User: The target is the UPF0102 protein NFA_41430 from Nocardia farcinica: MASATILARVGDKQALGAHGEELAARFLRDAGMEIVARNWRCRYGELDLIARDAQTTAFVEVKTRRGLGFGTPAEAVTFTKRQRIRRLALLWLAEQDGPWQQIRFDVVSVLMTPGHRPVIDHLKAVF

The starting design is a 64-residue minibinder: MSEELIEEFRDIIIAYIELYKDKHGKLPDIDTLLKFYKKVYNDEETEEKFEEIAEEVLREFRAR

Predicted complex (target, then binder):
């Protein structure tokens, strides 16, 4: 029973993350942004969502959690994580055709509470 | 220019050179690194410092 519970938690966590990213992508599209890429990867890591907001390209970190939803603030992205995300963003830009693009780094927090609608908070230009 | 930006320049140049070498089988030249810079940063005030660091990093790769 404990092994099955642990495996269920791991699978649930992966499904939670994938669902959170889908909700985030839909939220951004509903706000008028174009999703350019999802889960872009190179040997240095992965970017969750890359979205176009008018003439700005947003590199979006998605933070998904499960809870009761009472006033829990979005978790800050650590300095080290910010550096990694920025490095990956610049490497992604190098692969794109076209001129220089204005960029920014966003966080989307997705809180899923059983029995309630997801709570999505989009923090623009957090770094 | 901040120390943070200088460290970023060095880190990103190393990473770009490694990815470029993986893809093309050879090191990029300085002109390739400056094209990367202009696409990514588009900042004439820091370009000279970027080029200085890029040349230093290229020398390190060539010495391997």
């Amino acid at each position: 029973m404990a092994s099955a519970t642990i495996l269920a938690r791991v699978g649930d966590k992966q499904a939670l993350g994938a669902h959170g990213e889908e909700l985030a992508a839909r939220f951004l599209r509903d706000a008028g942004m174009e999703i350019v890429a999802r889960n872009w990867r190179c040997r240095y890591g992965e970017l969750d969502l890359i979205a176009r907001d008018a003439q700005t390209t947003a590199f979006v970190e998605v933070k998904t959690r499960r809870g009761l939803g009472f006033g829990t603030p979005a978790e800050a992205v650590t300095f080290t994580k910010r550096q990694r995300i920025r490095r990956l963003a610049l490497l992604w830009l190098a692969e794109q055709d076209g001129p220089w693009q204005q960029i920014r780094f966003d966080v989307v927090s997705v809180l899923m509470t059983p029995g309630h609608r997801p709570v999505i908070d989009h923090l623009k230009a957090v770094f | 220019m901040s120390e943070e930006l200088i460290e970023e320049f060095r880190d990103i140049i190393i990473a770009y050179i490694e990815l470029y070498k993986d893809k093309h089988g050879k090191l990029p030249d300085i002109d390739t690194l400056l094209k990367f810079y202009k696409k990514v940063y588009n900042d004439e005030e820091t370009e000279e410092k970027f080029e200085e660091i890029a040349e230093e990093v290229l020398r390190e790769f060539r010495a391997r």

Where does it sit on the target?

Model: It lies against a target helix carrying R86, R87, L90, L91 and A94, and reaches two target loops, one with R43 and Y44, the other with Q96 and W100. The binder's first helix runs from target R86 across to R43, while its second helix and the following loop cover the side toward W100. All structures and binding effects here are computed, and none is an experimental measurement.

User: What does I12V+E18D do to the binder?

Model: Predicted affinity is higher, so this mutant becomes the template, the design on which further changes are made. In the first helix, I12 touches target R87, L90 and L91, whereas the smaller V12 touches only L90. D18 keeps the hydrogen bond to target Y44, but trades E18's salt bridge with R43 for packing and a backbone hydrogen bond. Binder K39 also gains a hydrogen bond to the backbone of target G98. Shorter side chains may let the helix settle better, though neither change is tested alone.

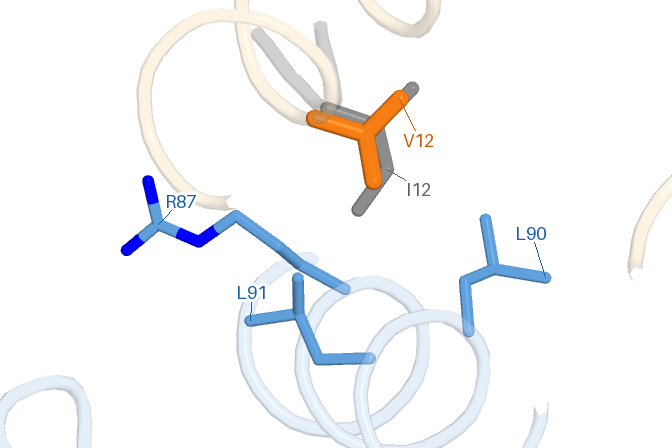
I12V beside target R87, L90 and L91, with the old side chain gray, the new one orange and target residues blue. In every panel, a dashed line is a polar contact in that particular model; only those that persist from model to model count as bonds in the text.

User: How does E8D+V40S compare with that template?

Model: Its predicted affinity is much lower, and no reliable bound arrangement emerges. In the template, E8 in the first helix forms a salt bridge with target R86, and V40 in the second nestles against target L90, L93 and A94. Aspartate may fall short of the arginine, while serine puts a polar group on a nonpolar patch.

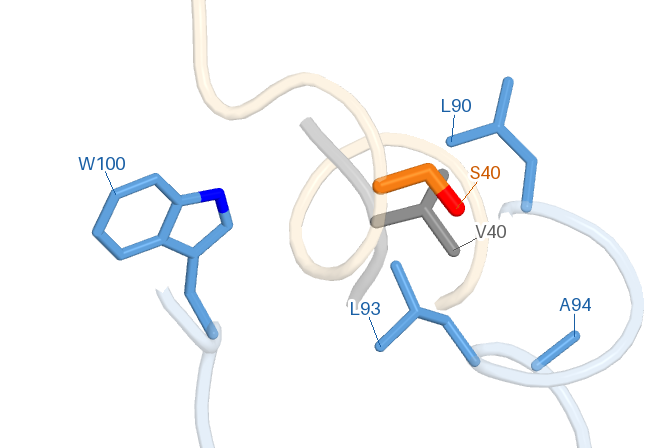
V40S with target L90, L93, A94 and W100.

User: What about D11Y+V40I?

Model: This mutant has far lower predicted affinity, and its placement is uncertain. Binder D11 only grazes target R87, so it has little contact to lose. Isoleucine preserves the nonpolar character of V40 but adds a carbon. That may crowd a snug site, or the bulky tyrosine may be responsible.

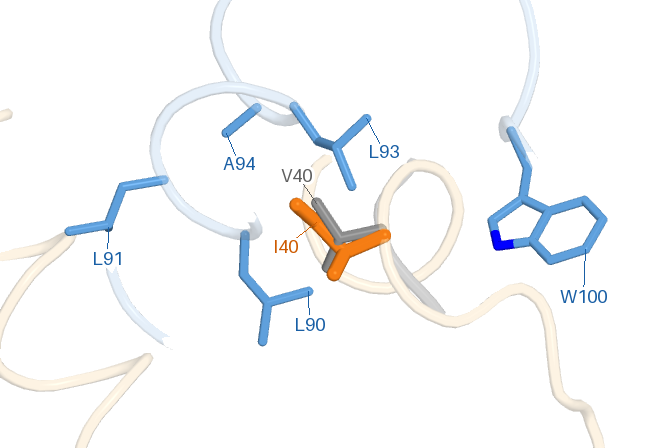
V40I laid onto the template's pose, near target L90, L91, L93, A94 and W100.

User: And E8Y+V12L?

Model: Predicted affinity drops sharply, leaving no trustworthy complex to inspect. Tyrosine cannot make E8's salt bridge with target R86, and leucine reshapes the contact that V12 makes with target L90. The two positions are one helical turn apart, so enlarging both could hold the first helix away from the target.

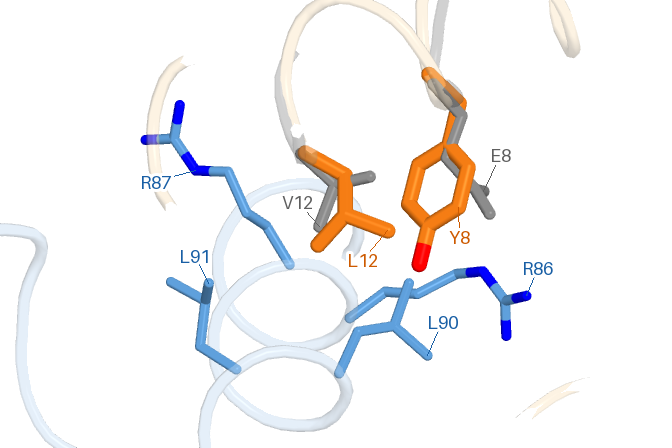
E8Y+V12L superimposed on the template's pose, with target R86, R87, L90 and L91.

User: What happens with D22E+V40W?

Model: The result is much lower predicted affinity, with no clear binding position. D22, late in the first helix, pairs with target R43, and glutamate keeps that charge on a longer arm. Tryptophan is the more drastic change and plausibly overfills the space V40 occupies against the target helix.

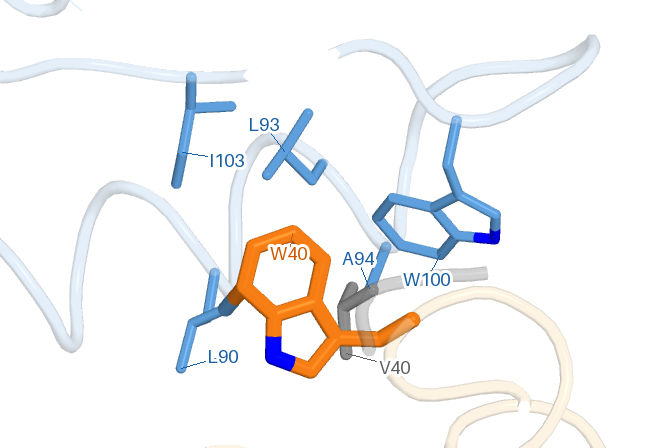
V40W among target L90, L93, A94, W100 and I103.

User: How does E8W+K39S fare?

Model: It falls far below the template in predicted affinity and cannot be placed reliably. Binder K39, in the second helix, donates hydrogen bonds to the backbone of target Q96 and G98, which serine is probably too short to reach. With E8's charge gone too, the mutant may lose its hold on both sides of the site.

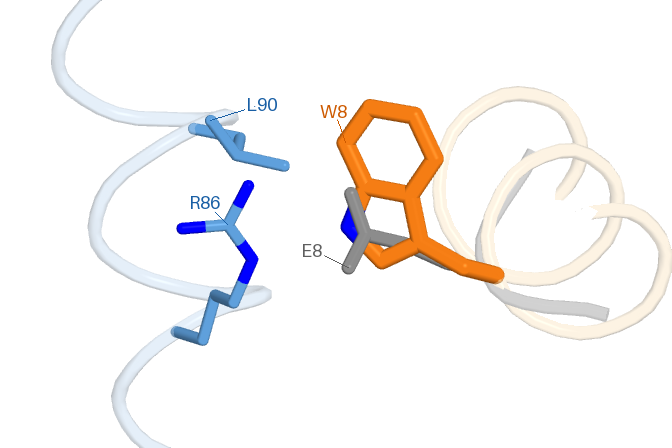
E8W laid onto the template's pose beside target R86 and L90.

User: What about V12I+D22E?

Model: Predicted affinity is lower. I12 regains its contacts with target R87 and L91, but E22 only brushes target R43, where D22 makes a salt bridge. Binder D18 also stops packing against R43. The loosened grip on that arginine may explain the loss: keeping a charge does not guarantee keeping the geometry of a salt bridge.

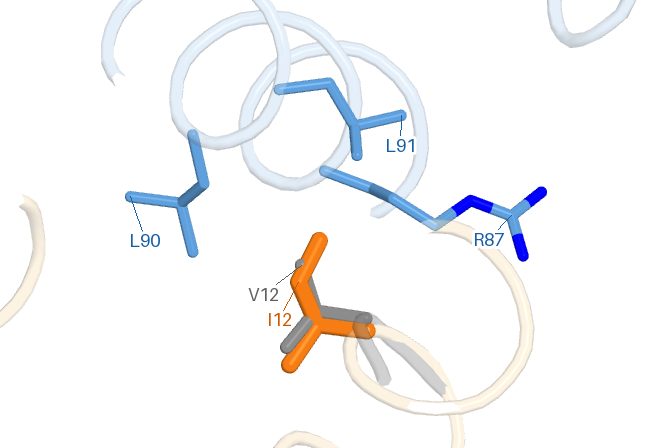
V12I against target R87, L90 and L91.

User: And Y16F+L19V?

Model: Predicted affinity is about the same, and the template stays. The binder shifts as both first-helix residues leave target L91. F16 keeps target A94 and picks up L90, while V19 gives up target C42 and Y44 for A94 and E95. Binder E8 loses its salt bridge, but V12, K23 and H24 gain contacts with target R87, E95 and A94, respectively. The gains and losses appear to balance.

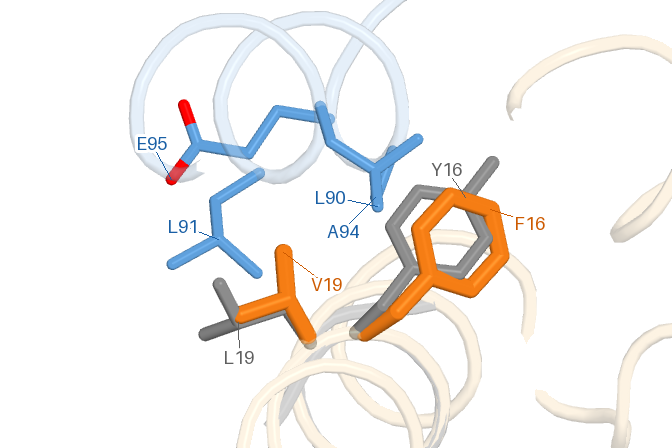
Y16F+L19V with target L90, L91, A94 and E95, the old binder laid onto the new pose.

User: What does I14S+Y41K do?

Model: It lowers predicted affinity greatly, and the bound structure is unresolved. Binder I14 has only a glancing contact with target Y44, whereas Y41, ending the second helix, rests on target L90. Lysine would bring a positive charge to that nonpolar contact, close to target R86. Serine may also make the first helix less stable.

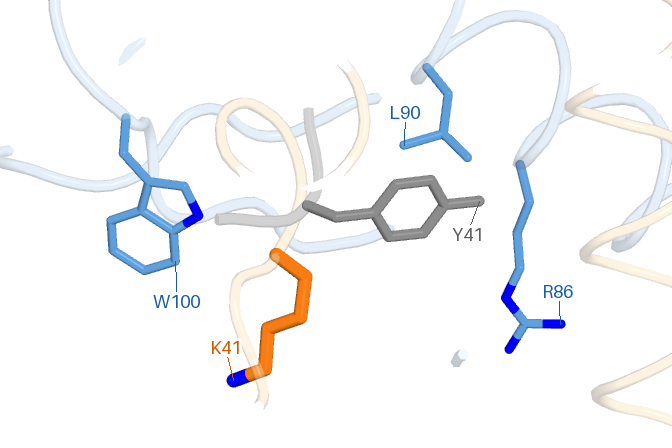
Y41K near target R86, L90 and W100.

User: How about D22F+N42I?

Model: Here predicted affinity is far lower, without a dependable model of the complex. Phenylalanine cannot replace D22's ionic pairing with target R43. Binder N42 lies against target W100 from the loop after the second helix, where branched isoleucine may resist a backbone shape that asparagine allows.

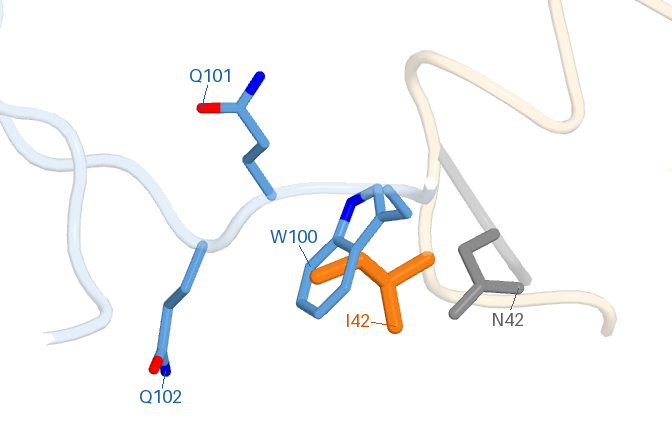
N42I overlaid on the template's pose, with target W100, Q101 and Q102.

User: And F36W+K39F?

Model: A large fall in predicted affinity follows, and the mutant has no well-defined position. In the second helix, F36 meets the small target residue A94, where tryptophan may be too bulky. Phenylalanine at binder position 39 has no side-chain donor for the backbone of target Q96 and G98.

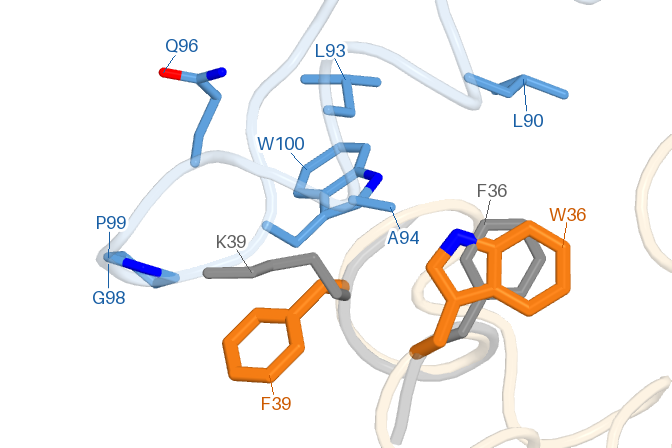
F36W+K39F laid onto the template's pose, with target L90, L93, A94, Q96, G98, P99 and W100.

User: What comes of D18K+L19S?

Model: Predicted affinity is lower, and the binder docks differently. K18 makes no lasting contact, whereas D18 engages target R43 and Y44. L19 packs against target C42, Y44 and L91, but S19 merely skims target A94 and Q96. Repulsion between lysine and the arginine, together with the lost nonpolar packing, could release this end of the helix.

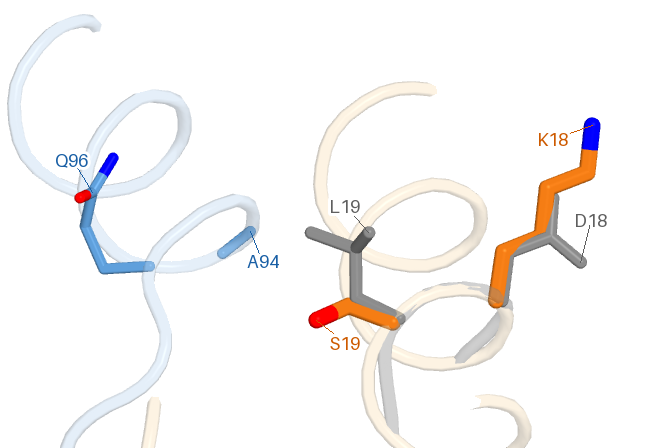
D18K+L19S with target A94 and Q96, the old binder laid onto the new pose.

User: What about H24N+T32V?

Model: This mutant has higher predicted affinity and becomes the template, keeping I12V+E18D. Neither position 24 in the binder's first helix nor 32 in its second touches the target steadily, before or after, so the contacts do not explain the gain. An effect on the binder's own fold is possible.

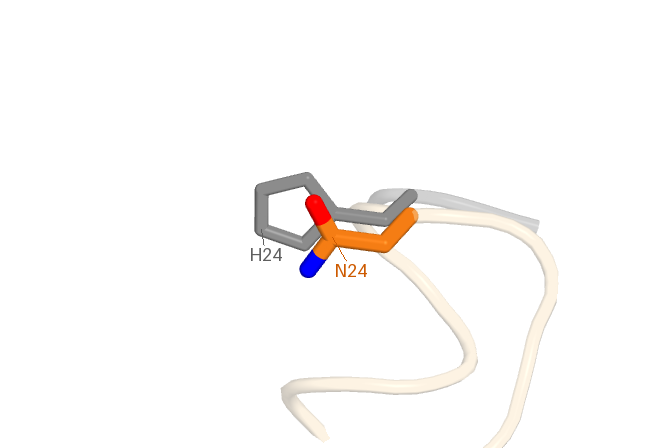
H24N, with no target residue close enough to be drawn.

User: How does D22W+F36L do on that template?

Model: Predicted affinity is much lower, and the binder adopts another orientation. W22 lies against target P99 and W100, in place of D22's salt bridge with R43. L36 hardly reaches target L90, whereas F36 rests on A94. The new tryptophan contacts seem a poor substitute for those lost.

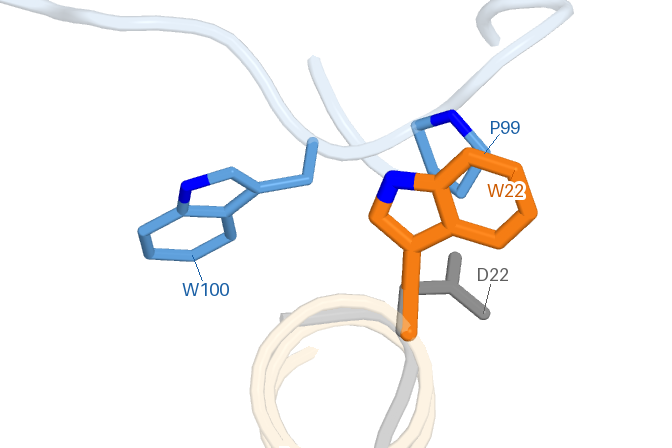
D22W beside target P99 and W100, the old binder laid onto the new pose.

User: And Y16F+V40W?

Model: The pair gives far lower predicted affinity and no credible docking. Y16 normally meets target L91 and A94, and its replacement by phenylalanine is tolerated alongside L19V. Suspicion therefore falls on V40W, beside target L90, L93 and A94. Serine, isoleucine and tryptophan at binder position 40 all accompany large losses, though always with a second change.

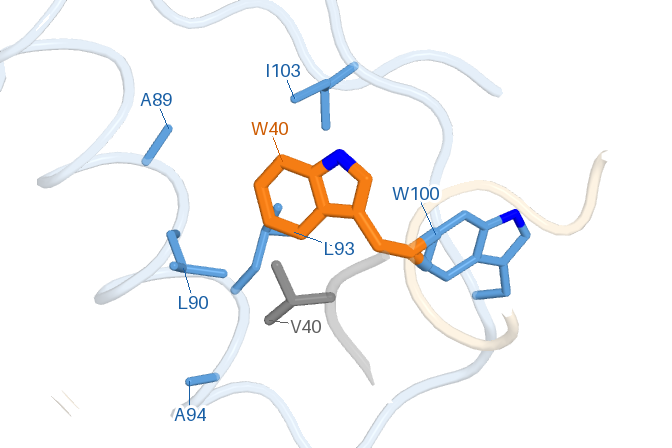
V40W with target A89, L90, L93, A94, W100 and I103.

User: What does E8F+Y41W do?

Model: Predicted affinity is higher, and both changes enter the template. F8 gives up the salt bridge but packs against target R86, R87 and L90, probably using the arginines' hydrocarbon stems. W41 stays on target L90, without Y41's backbone hydrogen bond to W100. Binder F36 now reaches L90 too, while K39 loses its bond to target G98. Fuller burial of L90 may outweigh the lost polar contacts. Tyrosine and tryptophan at binder position 8 appear in much poorer mutants, so either the exact ring or the accompanying change seems to matter.

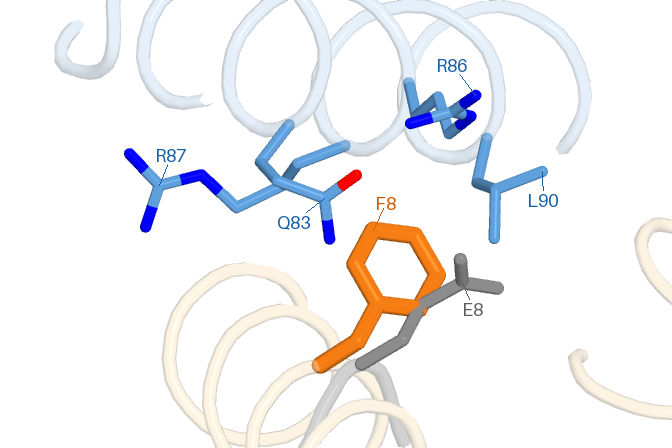
E8F with target Q83, R86, R87 and L90.

User: Which design ranks best overall?

Model: The one carrying E8F+I12V+E18D+H24N+T32V+Y41W, whose predicted affinity is far higher than the starting design's: MSEELIEFFRDVIIAYIDLYKDKNGKLPDIDVLLKFYKKVWNDEETEEKFEEIAEEVLREFRAR

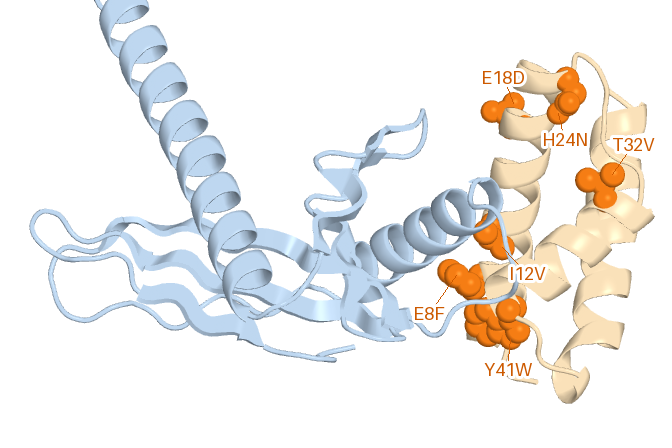
The final complex, with the target pale blue, the binder pale orange and side chains that differ from the start as orange spheres.

User: What does this target want from a binder?

Model: The predictions favor a closely fitted nonpolar surface around target L90, supplied by binder F8, V12, F36, V40 and W41. Rings suit positions 8, 36 and 41 in this combination, with compact valines at 12 and 40. Binder A15, Y16 and L19 extend that surface over target L91, and A15 and L19 also meet Y44.

At the edges, they favor short acidic side chains at binder positions 18 and 22. In the final model both form salt bridges with target R43, and D18 hydrogen-bonds to Y44. At the other loop, binder K39 bonds to the backbone of target Q96, and binder N42 rests against target W100.

They argue against replacing binder V40, putting a positive charge at 18 or 41, lengthening D22 or making it aromatic, and giving up K39. Because the changes come in pairs, each preference for a single position remains an inference.